Mutating a minibinder against TsaB

The target is TsaB from Acholeplasmataceae, the dimerization subunit of the tRNA threonylcarbamoyltransferase complex.

Target sequence: MKKLILDTSTNLLYVGLLNNEVKDSITRVGSNDNAAYIVNCIDQLLKRNNLTLDDIKTIIVGIGPGSYTGLRASLAVAKMLSYTKKITLKKISSLLLLSSGYHNEYITASIDARRGFSFAGTYHNGLEIKADKYIKTEELGKDYIVLNDETIKVDLSVVSCKAMIVEDVSTIEPNYLRITEAERNNDQKS

Starting binder: MNAEIKKQINTLFKLYEKLYKELKDKDDDPDKIKEFKAAYIDLLEILEEEFEKKEKRRRRRRRR

Structure prediction before any mutation:
Amino acid sequence: MKKLILDTSTNLLYVGLLNNEVKDSITRVGSNDNAAYIVNCIDQLLKRNNLTLDDIKTIIVGIGPGSYTGLRASLAVAKMLSYTKKITLKKISSLLLLSSGYHNEYITASIDARRGFSFAGTYHNGLEIKADKYIKTEELGKDYIVLNDETIKVDLSVVSCKAMIVEDVSTIEPNYLRITEAERNNDQKS
Amino acid sequence: MNAEIKKQINTLFKLYEKLYKELKDKDDDPDKIKEFKAAYIDLLEILEEEFEKKEKRRRRRRRR
Repeated sequence: MKKLILDTSTNLLYVGLLNNEVKDSITRVGSNDNAAYIVNCIDQLLKRNNLTLDDIKTIIVGIGPGSYTGLRASLAVAKMLSYTKKITLKKISSLLLLSSGYHNEYITASIDARRGFSFAGTYHNGLEIKADKYIKTEELGKDYIVLNDETIKVDLSVVSCKAMIVEDVSTIEPNYLRITEAERNNDQKS
Repeated sequence: MNAEIKKQINTLFKLYEKLYKELKDKDDDPDKIKEFKAAYIDLLEILEEEFEKKEKRRRRRRRR
């Protein structure tokens, strides 16, 4: 079964492909421009694997926590594809997704939430040990990993196993553990 | 505009046109068409927000 995996919860654009046992991915380090590259990265990954969107049966999207703007972008793409290609949409914690390759450890993964705060969650082989939360970084202690282009480890089999079906695509939203800068800016537009 | 970003936006627009035509021709479900268009509009707004963020950061680096 062929599955596409998307995450834009950090400054990374992650696109994964699970084609039965074959695994491939593209990771792009963005500078406030990852939304523009999502479709092209999907296209590149599919083409180098001799696939098209018609071959994809499932999209798994990291739902956060993380970058509000980034999460909205990957979710918008996932929705567009889900409505037109009859692809099953699944969701997963972005913290779990990007740390899913850490085996045999209890891993506390974190994403910088700015102003001395973090989004953090604790996992062991895809099992949630501590729920994702918004917390002061100093309260995490020393045993955590900040997710970035050097620390992410994705095990697409774990991700595929732990992702949950989205029954009503129209109601899915990113996990907004706090109000984002973009929501504040929307009141200023017009 | 950067030529690479223009290429990415053109690719997105071409994908949108292709998918919209497929959805309209094959499904003809007005609620799905509405939701599909809403997702595309969200993506366009996100691209605008990214541009505005860059503008605000550039102005903050100038002292006034």

All structures and binding effects here are computed estimates, and none has been tested by experiment.

The first variant carries I46L and K56P. In the starting design, our initial reference, Ile46 rests on the target's Arg72 and Ala73, while Lys56 has no stable partner. Relative to the reference, the pair is predicted to weaken the association. Leu46 keeps those contacts and adds the target's Thr69, and the salt bridge to Arg72 shifts from binder Glu49 to Asp42. Proline disrupts helices, so Pro56 may be the cost.

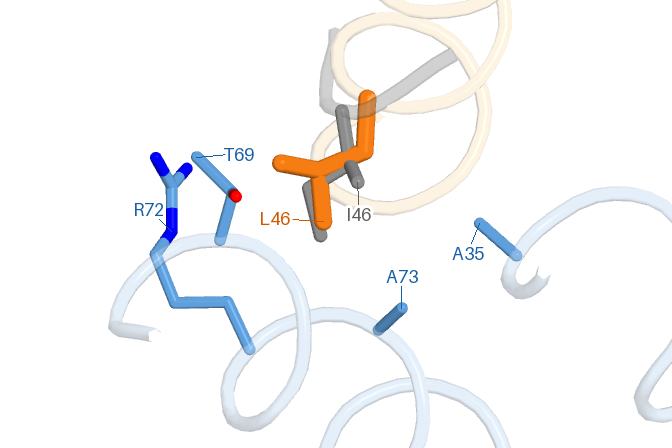
I46L beside the target's Thr69, Arg72 and Ala73, with the old side chain gray, the new one orange and target residues blue. Throughout, dashed lines are the polar contacts of just the one model drawn; the discussion ignores those that don't recur across predictions.

E22Y and L23T change neighbors in the binder's first helix. Glu22 forms a salt bridge with the target's Lys85, and Leu23 lies against its Thr84. What these mutations do to predicted binding is weaken it sharply. The model cannot place the binder reliably, so there are no new contacts to read. Giving up a charge pair and a nonpolar contact together may be too much.

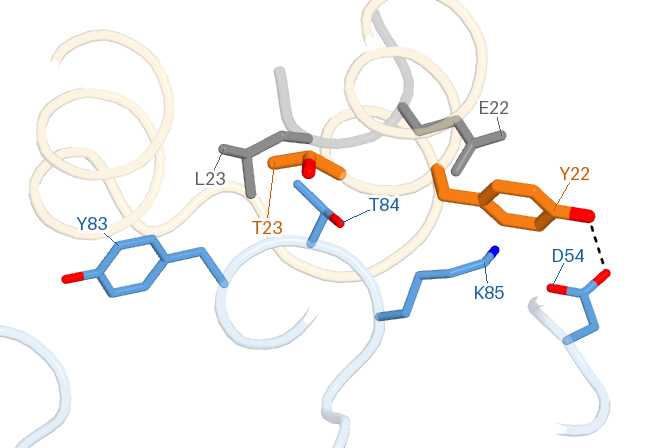
E22Y and L23T near the target's Tyr83, Thr84 and Lys85.

L15F and F36L exchange side chains between the two helices. Leu15 touches the target's Val39, and Phe36 covers its Met80, Tyr83 and Thr84. With this swap, the binder is expected to hold the target more firmly, and the variant becomes the reference. Phe15 extends from Val39 to Val77, Met80 and Leu81, while Leu36 keeps Met80 and Thr84. Binder Leu19 also gains Met80 and Leu81. Redistributing the bulk seems to fit this greasy patch better, though either mutation could be responsible.

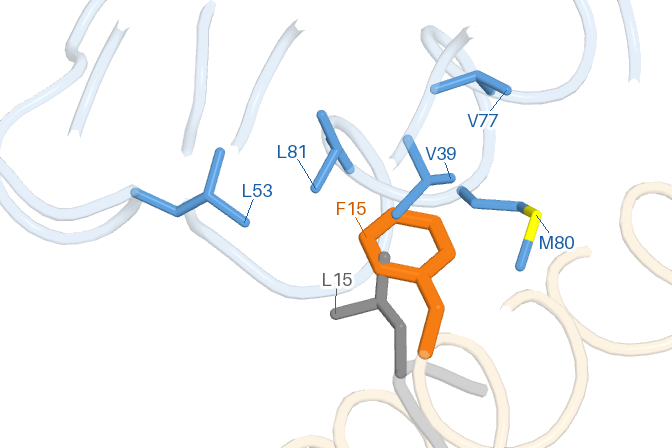
L15F among the target's Val39, Val77, Met80 and Leu81.

L43K and E45Q fall in the second helix, where Leu43 sits on the target's Ala73, Ala76 and Val77, and Glu45 only grazes its Arg72. According to the prediction, this variant binds far worse than the reference. No trustworthy bound arrangement emerges. Lysine is the likelier culprit, since it would bury a charge against small nonpolar side chains.

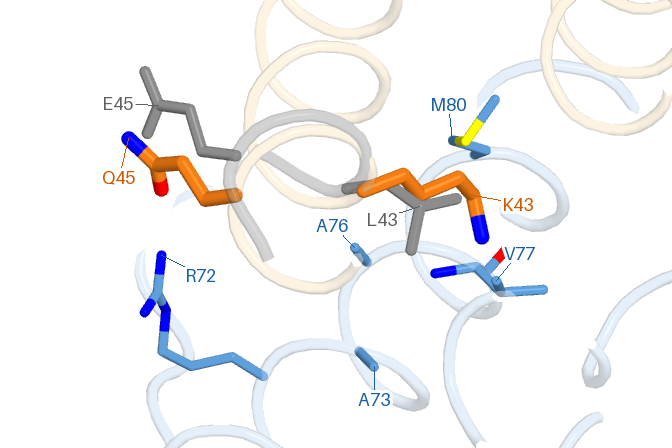
L43K and E45Q, overlaid on the reference's pose, near the target's Arg72, Ala73, Ala76 and Val77.

Next come I46K and E49L. Ile46 contacts the target's Thr69, Arg72 and Ala73, and Glu49 pairs with that same arginine. Compared with the reference, the modeled association is much weaker. Lys46 loses Ala73 and brings a positive charge close to Arg72, while Leu49 finds no lasting contact. Removing an acid and adding a base beside an arginine probably turns attraction into repulsion.

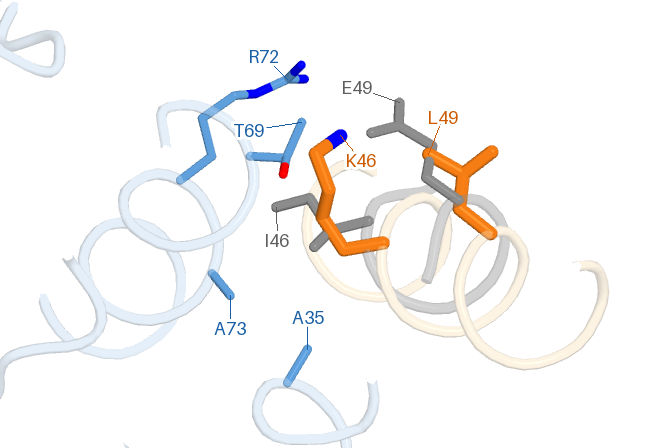
I46K and E49L with the target's Thr69, Arg72 and Ala73.

E22A and L43I alter one position in each helix. Glu22 bridges to the target's Lys85, although it also lies near the like-charged Asp54, and Leu43 covers the target's Ala73, Ala76 and Val77. The predicted effect on binding is a large loss. Ala22 hardly reaches Lys85, and Ile43 slips off Ala73. The missing salt bridge could explain this, as could a poorer fit of isoleucine, which branches closer to the backbone than leucine.

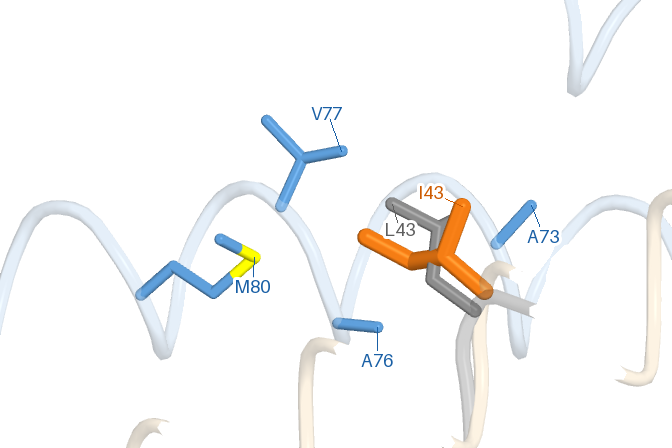
L43I against the target's Ala73, Ala76 and Val77.

K26A and D42Y replace two charged residues. Lys26 makes no steady contact, whereas Asp42 forms a salt bridge with the target's Arg72. With these mutations, the binder is predicted to grip much less firmly. Ala26 also stays clear of the target, and Tyr42 leans on Arg72 without offering a countercharge. That suggests the arginine needs an acid here more than a surface to lie against.

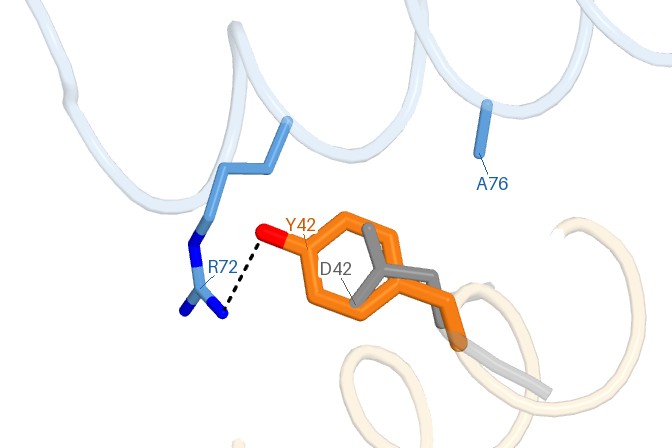
D42Y beside the target's Arg72 and Ala76.

E35L and L47V lie far apart along the second helix. Glu35 rests against the target's Tyr83, and Leu47 against its Ala36. The prediction has this variant binding better than the reference, which it now replaces. Leu35 contacts the target's Tyr83 and Ser170, and Val47 contacts its Ala35 and Ala36. Leucine plausibly suits the tyrosine ring better than glutamate does, and the shorter valine may settle closer to the alanines, but their contributions cannot be separated. The gain comes despite binder Glu49 losing its bridge to Arg72.

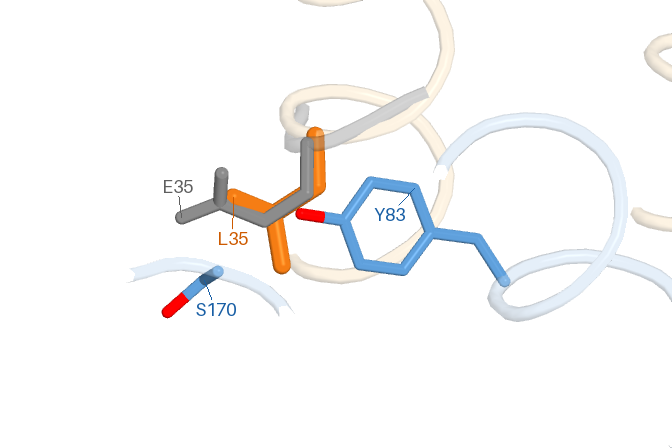
E35L next to the target's Tyr83 and Ser170.

Now take L19F and E50T. Leu19 nestles against the target's Met80, Leu81 and Thr84. Glu50 lies along the target's Asn32, Asp33 and Ala35 and hydrogen-bonds to the backbone of Ala35. Relative to the reference, the pair greatly weakens the computed association. Phe19 actually touches more, adding the target's Leu53 and Lys85, but Thr50 keeps only Asp33. Threonine is probably too short to make the backbone hydrogen bond, and the ring at 19 may also crowd its site.

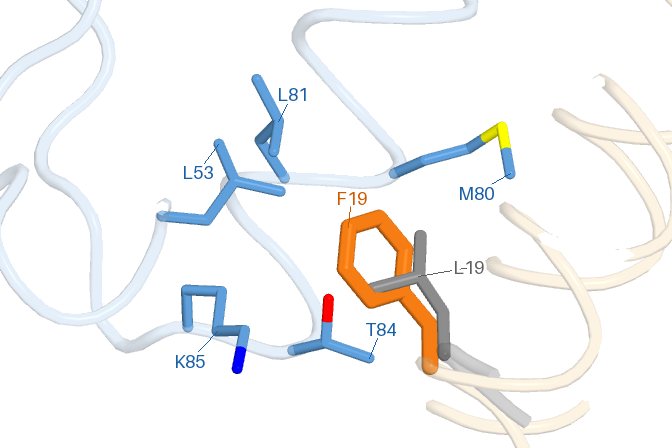
L19F among the target's Leu53, Met80, Leu81, Thr84 and Lys85.

D42E and E50Q involve two polar contacts, the bridge from Asp42 to the target's Arg72 and the hydrogen bond from Glu50 to the target's Ala35 backbone. What they do to predicted binding is leave it about as is, and the reference stays. Glu42 still pairs with Arg72, and Gln50 still bonds to Ala35. Position 42 appears to accept either acid, while position 50 seems to need reach and a hydrogen-bonding group more than a charge.

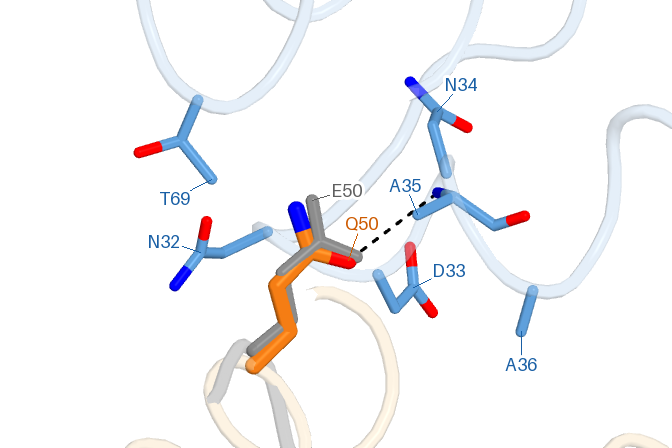
E50Q beside the target's Asn32, Asp33, Ala35 and Ala36.

E50Q returns, this time with F51Y. Glu50 has its bond to the target's Ala35 backbone, and Phe51 has no consistent target contact. With this pair, the modeled binder holds on about as firmly as before, so neither mutation is kept. Gln50 again preserves the hydrogen bond, and Tyr51 stays off the target, which likely leaves its hydroxyl with little to contribute.

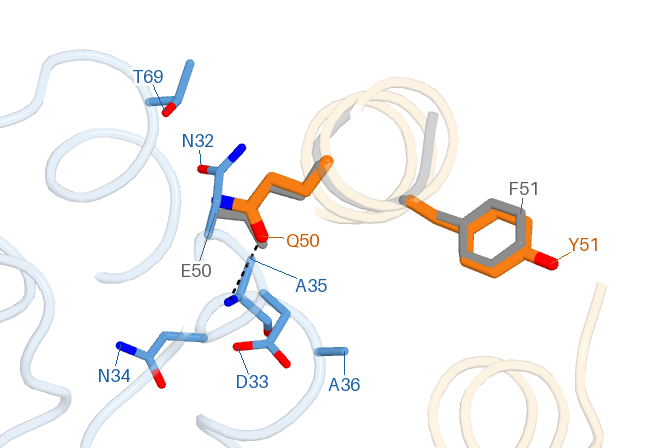
E50Q and F51Y near the target's Asn32, Asp33, Ala35 and Ala36.

Another variant combines K26R with D42E. Lys26 has no regular partner, and Asp42 pairs with the target's Arg72. According to the prediction, it binds much like the reference, which remains in place. Glu42 maintains the salt bridge, and Arg26 adds a hydrogen bond to the backbone of the target's Thr84. A bond at the edge of an interface competes with water, which may be why it brings no clear gain.

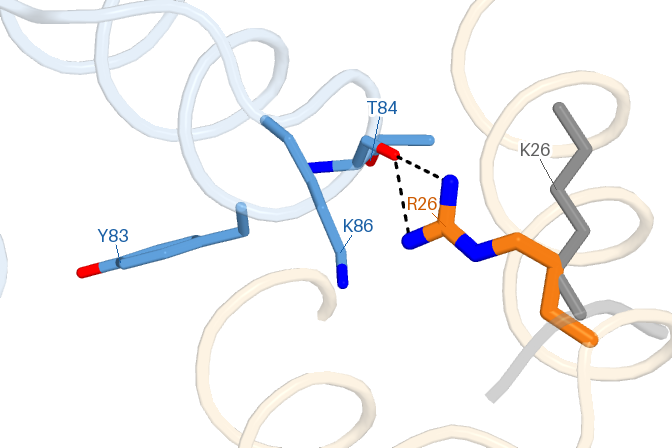
K26R near the target's Tyr83, Thr84 and Lys86.

F15W and A39V both add bulk. Phe15 lies among the target's Val39, Val77, Met80 and Leu81, and the binder's Ala39 just brushes the target's Ala76, Lys79, Met80 and Tyr83. The association is predicted to be weaker than in the reference. Trp15 leaves Val77 and Met80 for the target's Ile42, Leu53 and Asp43, hydrogen-bonding to the aspartate. The new valine presses on Lys79, Met80 and Tyr83, while binder Tyr16 and Tyr40 both lose Met80. The extra volume may pry the helices away from that methionine.

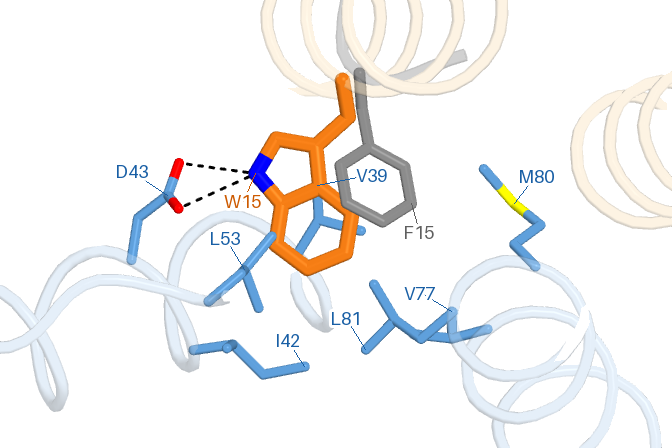
F15W with the target's Val39, Ile42, Asp43, Leu53, Met80 and Leu81.

F15Y comes with L36F, which restores the starting residue at 36. Phe15 spans the target's patch from Val39 to Leu81, and Leu36 touches its Met80 and Thr84. The computed effect on binding is to weaken it. Tyr15 contacts only the target's Val39 and Leu53, Phe36 trades Thr84 for Tyr83, and binder Tyr16 and Leu19 come away from Met80. The hydroxyl may be unwelcome in this nonpolar patch, or rings at both positions may be too bulky.

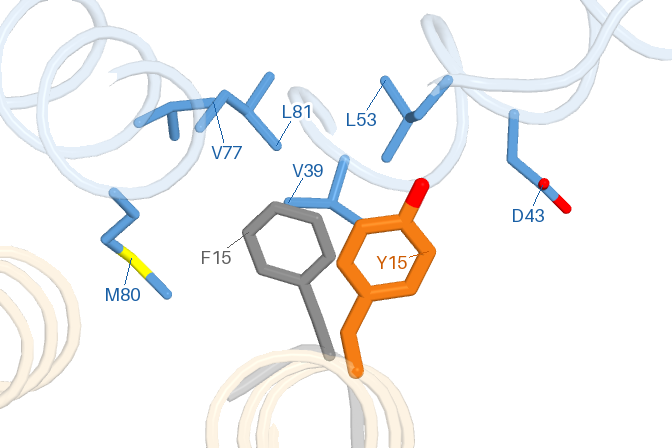
F15Y with the target's Val39, Leu53, Val77, Met80 and Leu81.

F15L and V47A both remove bulk. Phe15 contacts the target's Val39, Val77, Met80 and Leu81, and Val47 sits on its Ala35 and Ala36. With these mutations, the binder is expected to hold about as firmly, leaving the reference unchanged. Leu15 retains Val39 and Met80, and Ala47 still meets both alanines. Binder Thr11 and Ile46 pick up the target's Val39 and Ala35, respectively, perhaps compensating. The ring at 15 therefore looks dispensable in this setting, a caution against crediting it alone for the earlier gain.

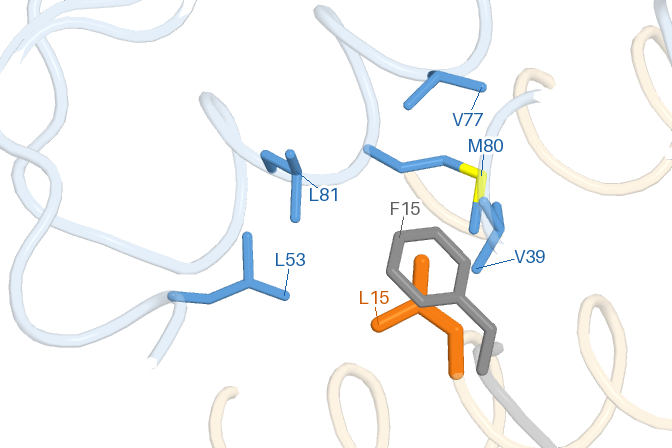
F15L among the target's Val39, Val77, Met80 and Leu81.

The best design overall carries L15F, E35L, F36L and L47V. It has a confidently modeled interface and is predicted to bind far better than the starting design.

Final binder: MNAEIKKQINTLFKFYEKLYKELKDKDDDPDKIKLLKAAYIDLLEIVEEEFEKKEKRRRRRRRR

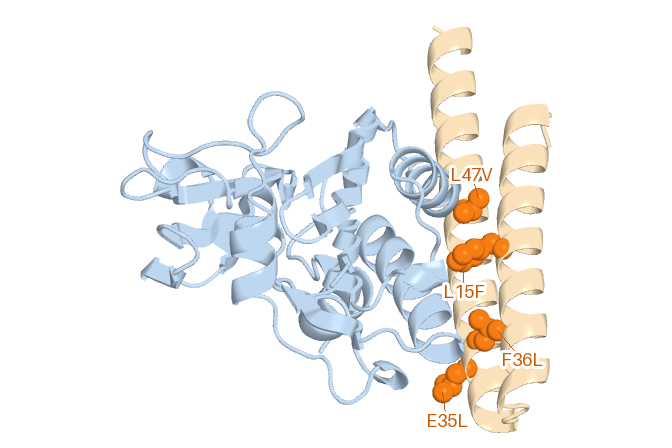
The final complex, with the target pale blue, the binder pale orange and side chains that differ from the start shown as orange spheres.

For this target, the predictions favor a nonpolar core of moderately sized side chains. Binder positions 15, 19 and 36 surround the target's Met80, with phenylalanine or leucine at 15 and leucine at the other two. Leu35 lies on the target's Tyr83, Leu43 and Ile46 cover the area around its Ala73, and a small valine or alanine at 47 meets its Ala35 and Ala36. Around that core, the favored designs keep Glu22 for the target's Lys85, either acid at 42 for its Arg72, and glutamate or glutamine at 50 for its Ala35 backbone.

Because mutations came in pairs, the things to avoid are inferences: lysine at 43 or 46, loss of the acid at 22 or 42, a short side chain at 50, proline within a helix, and extra bulk or polarity around the target's Met80. In these models, covering that patch closely and keeping the polar partners matched seems to matter more than adding contacts.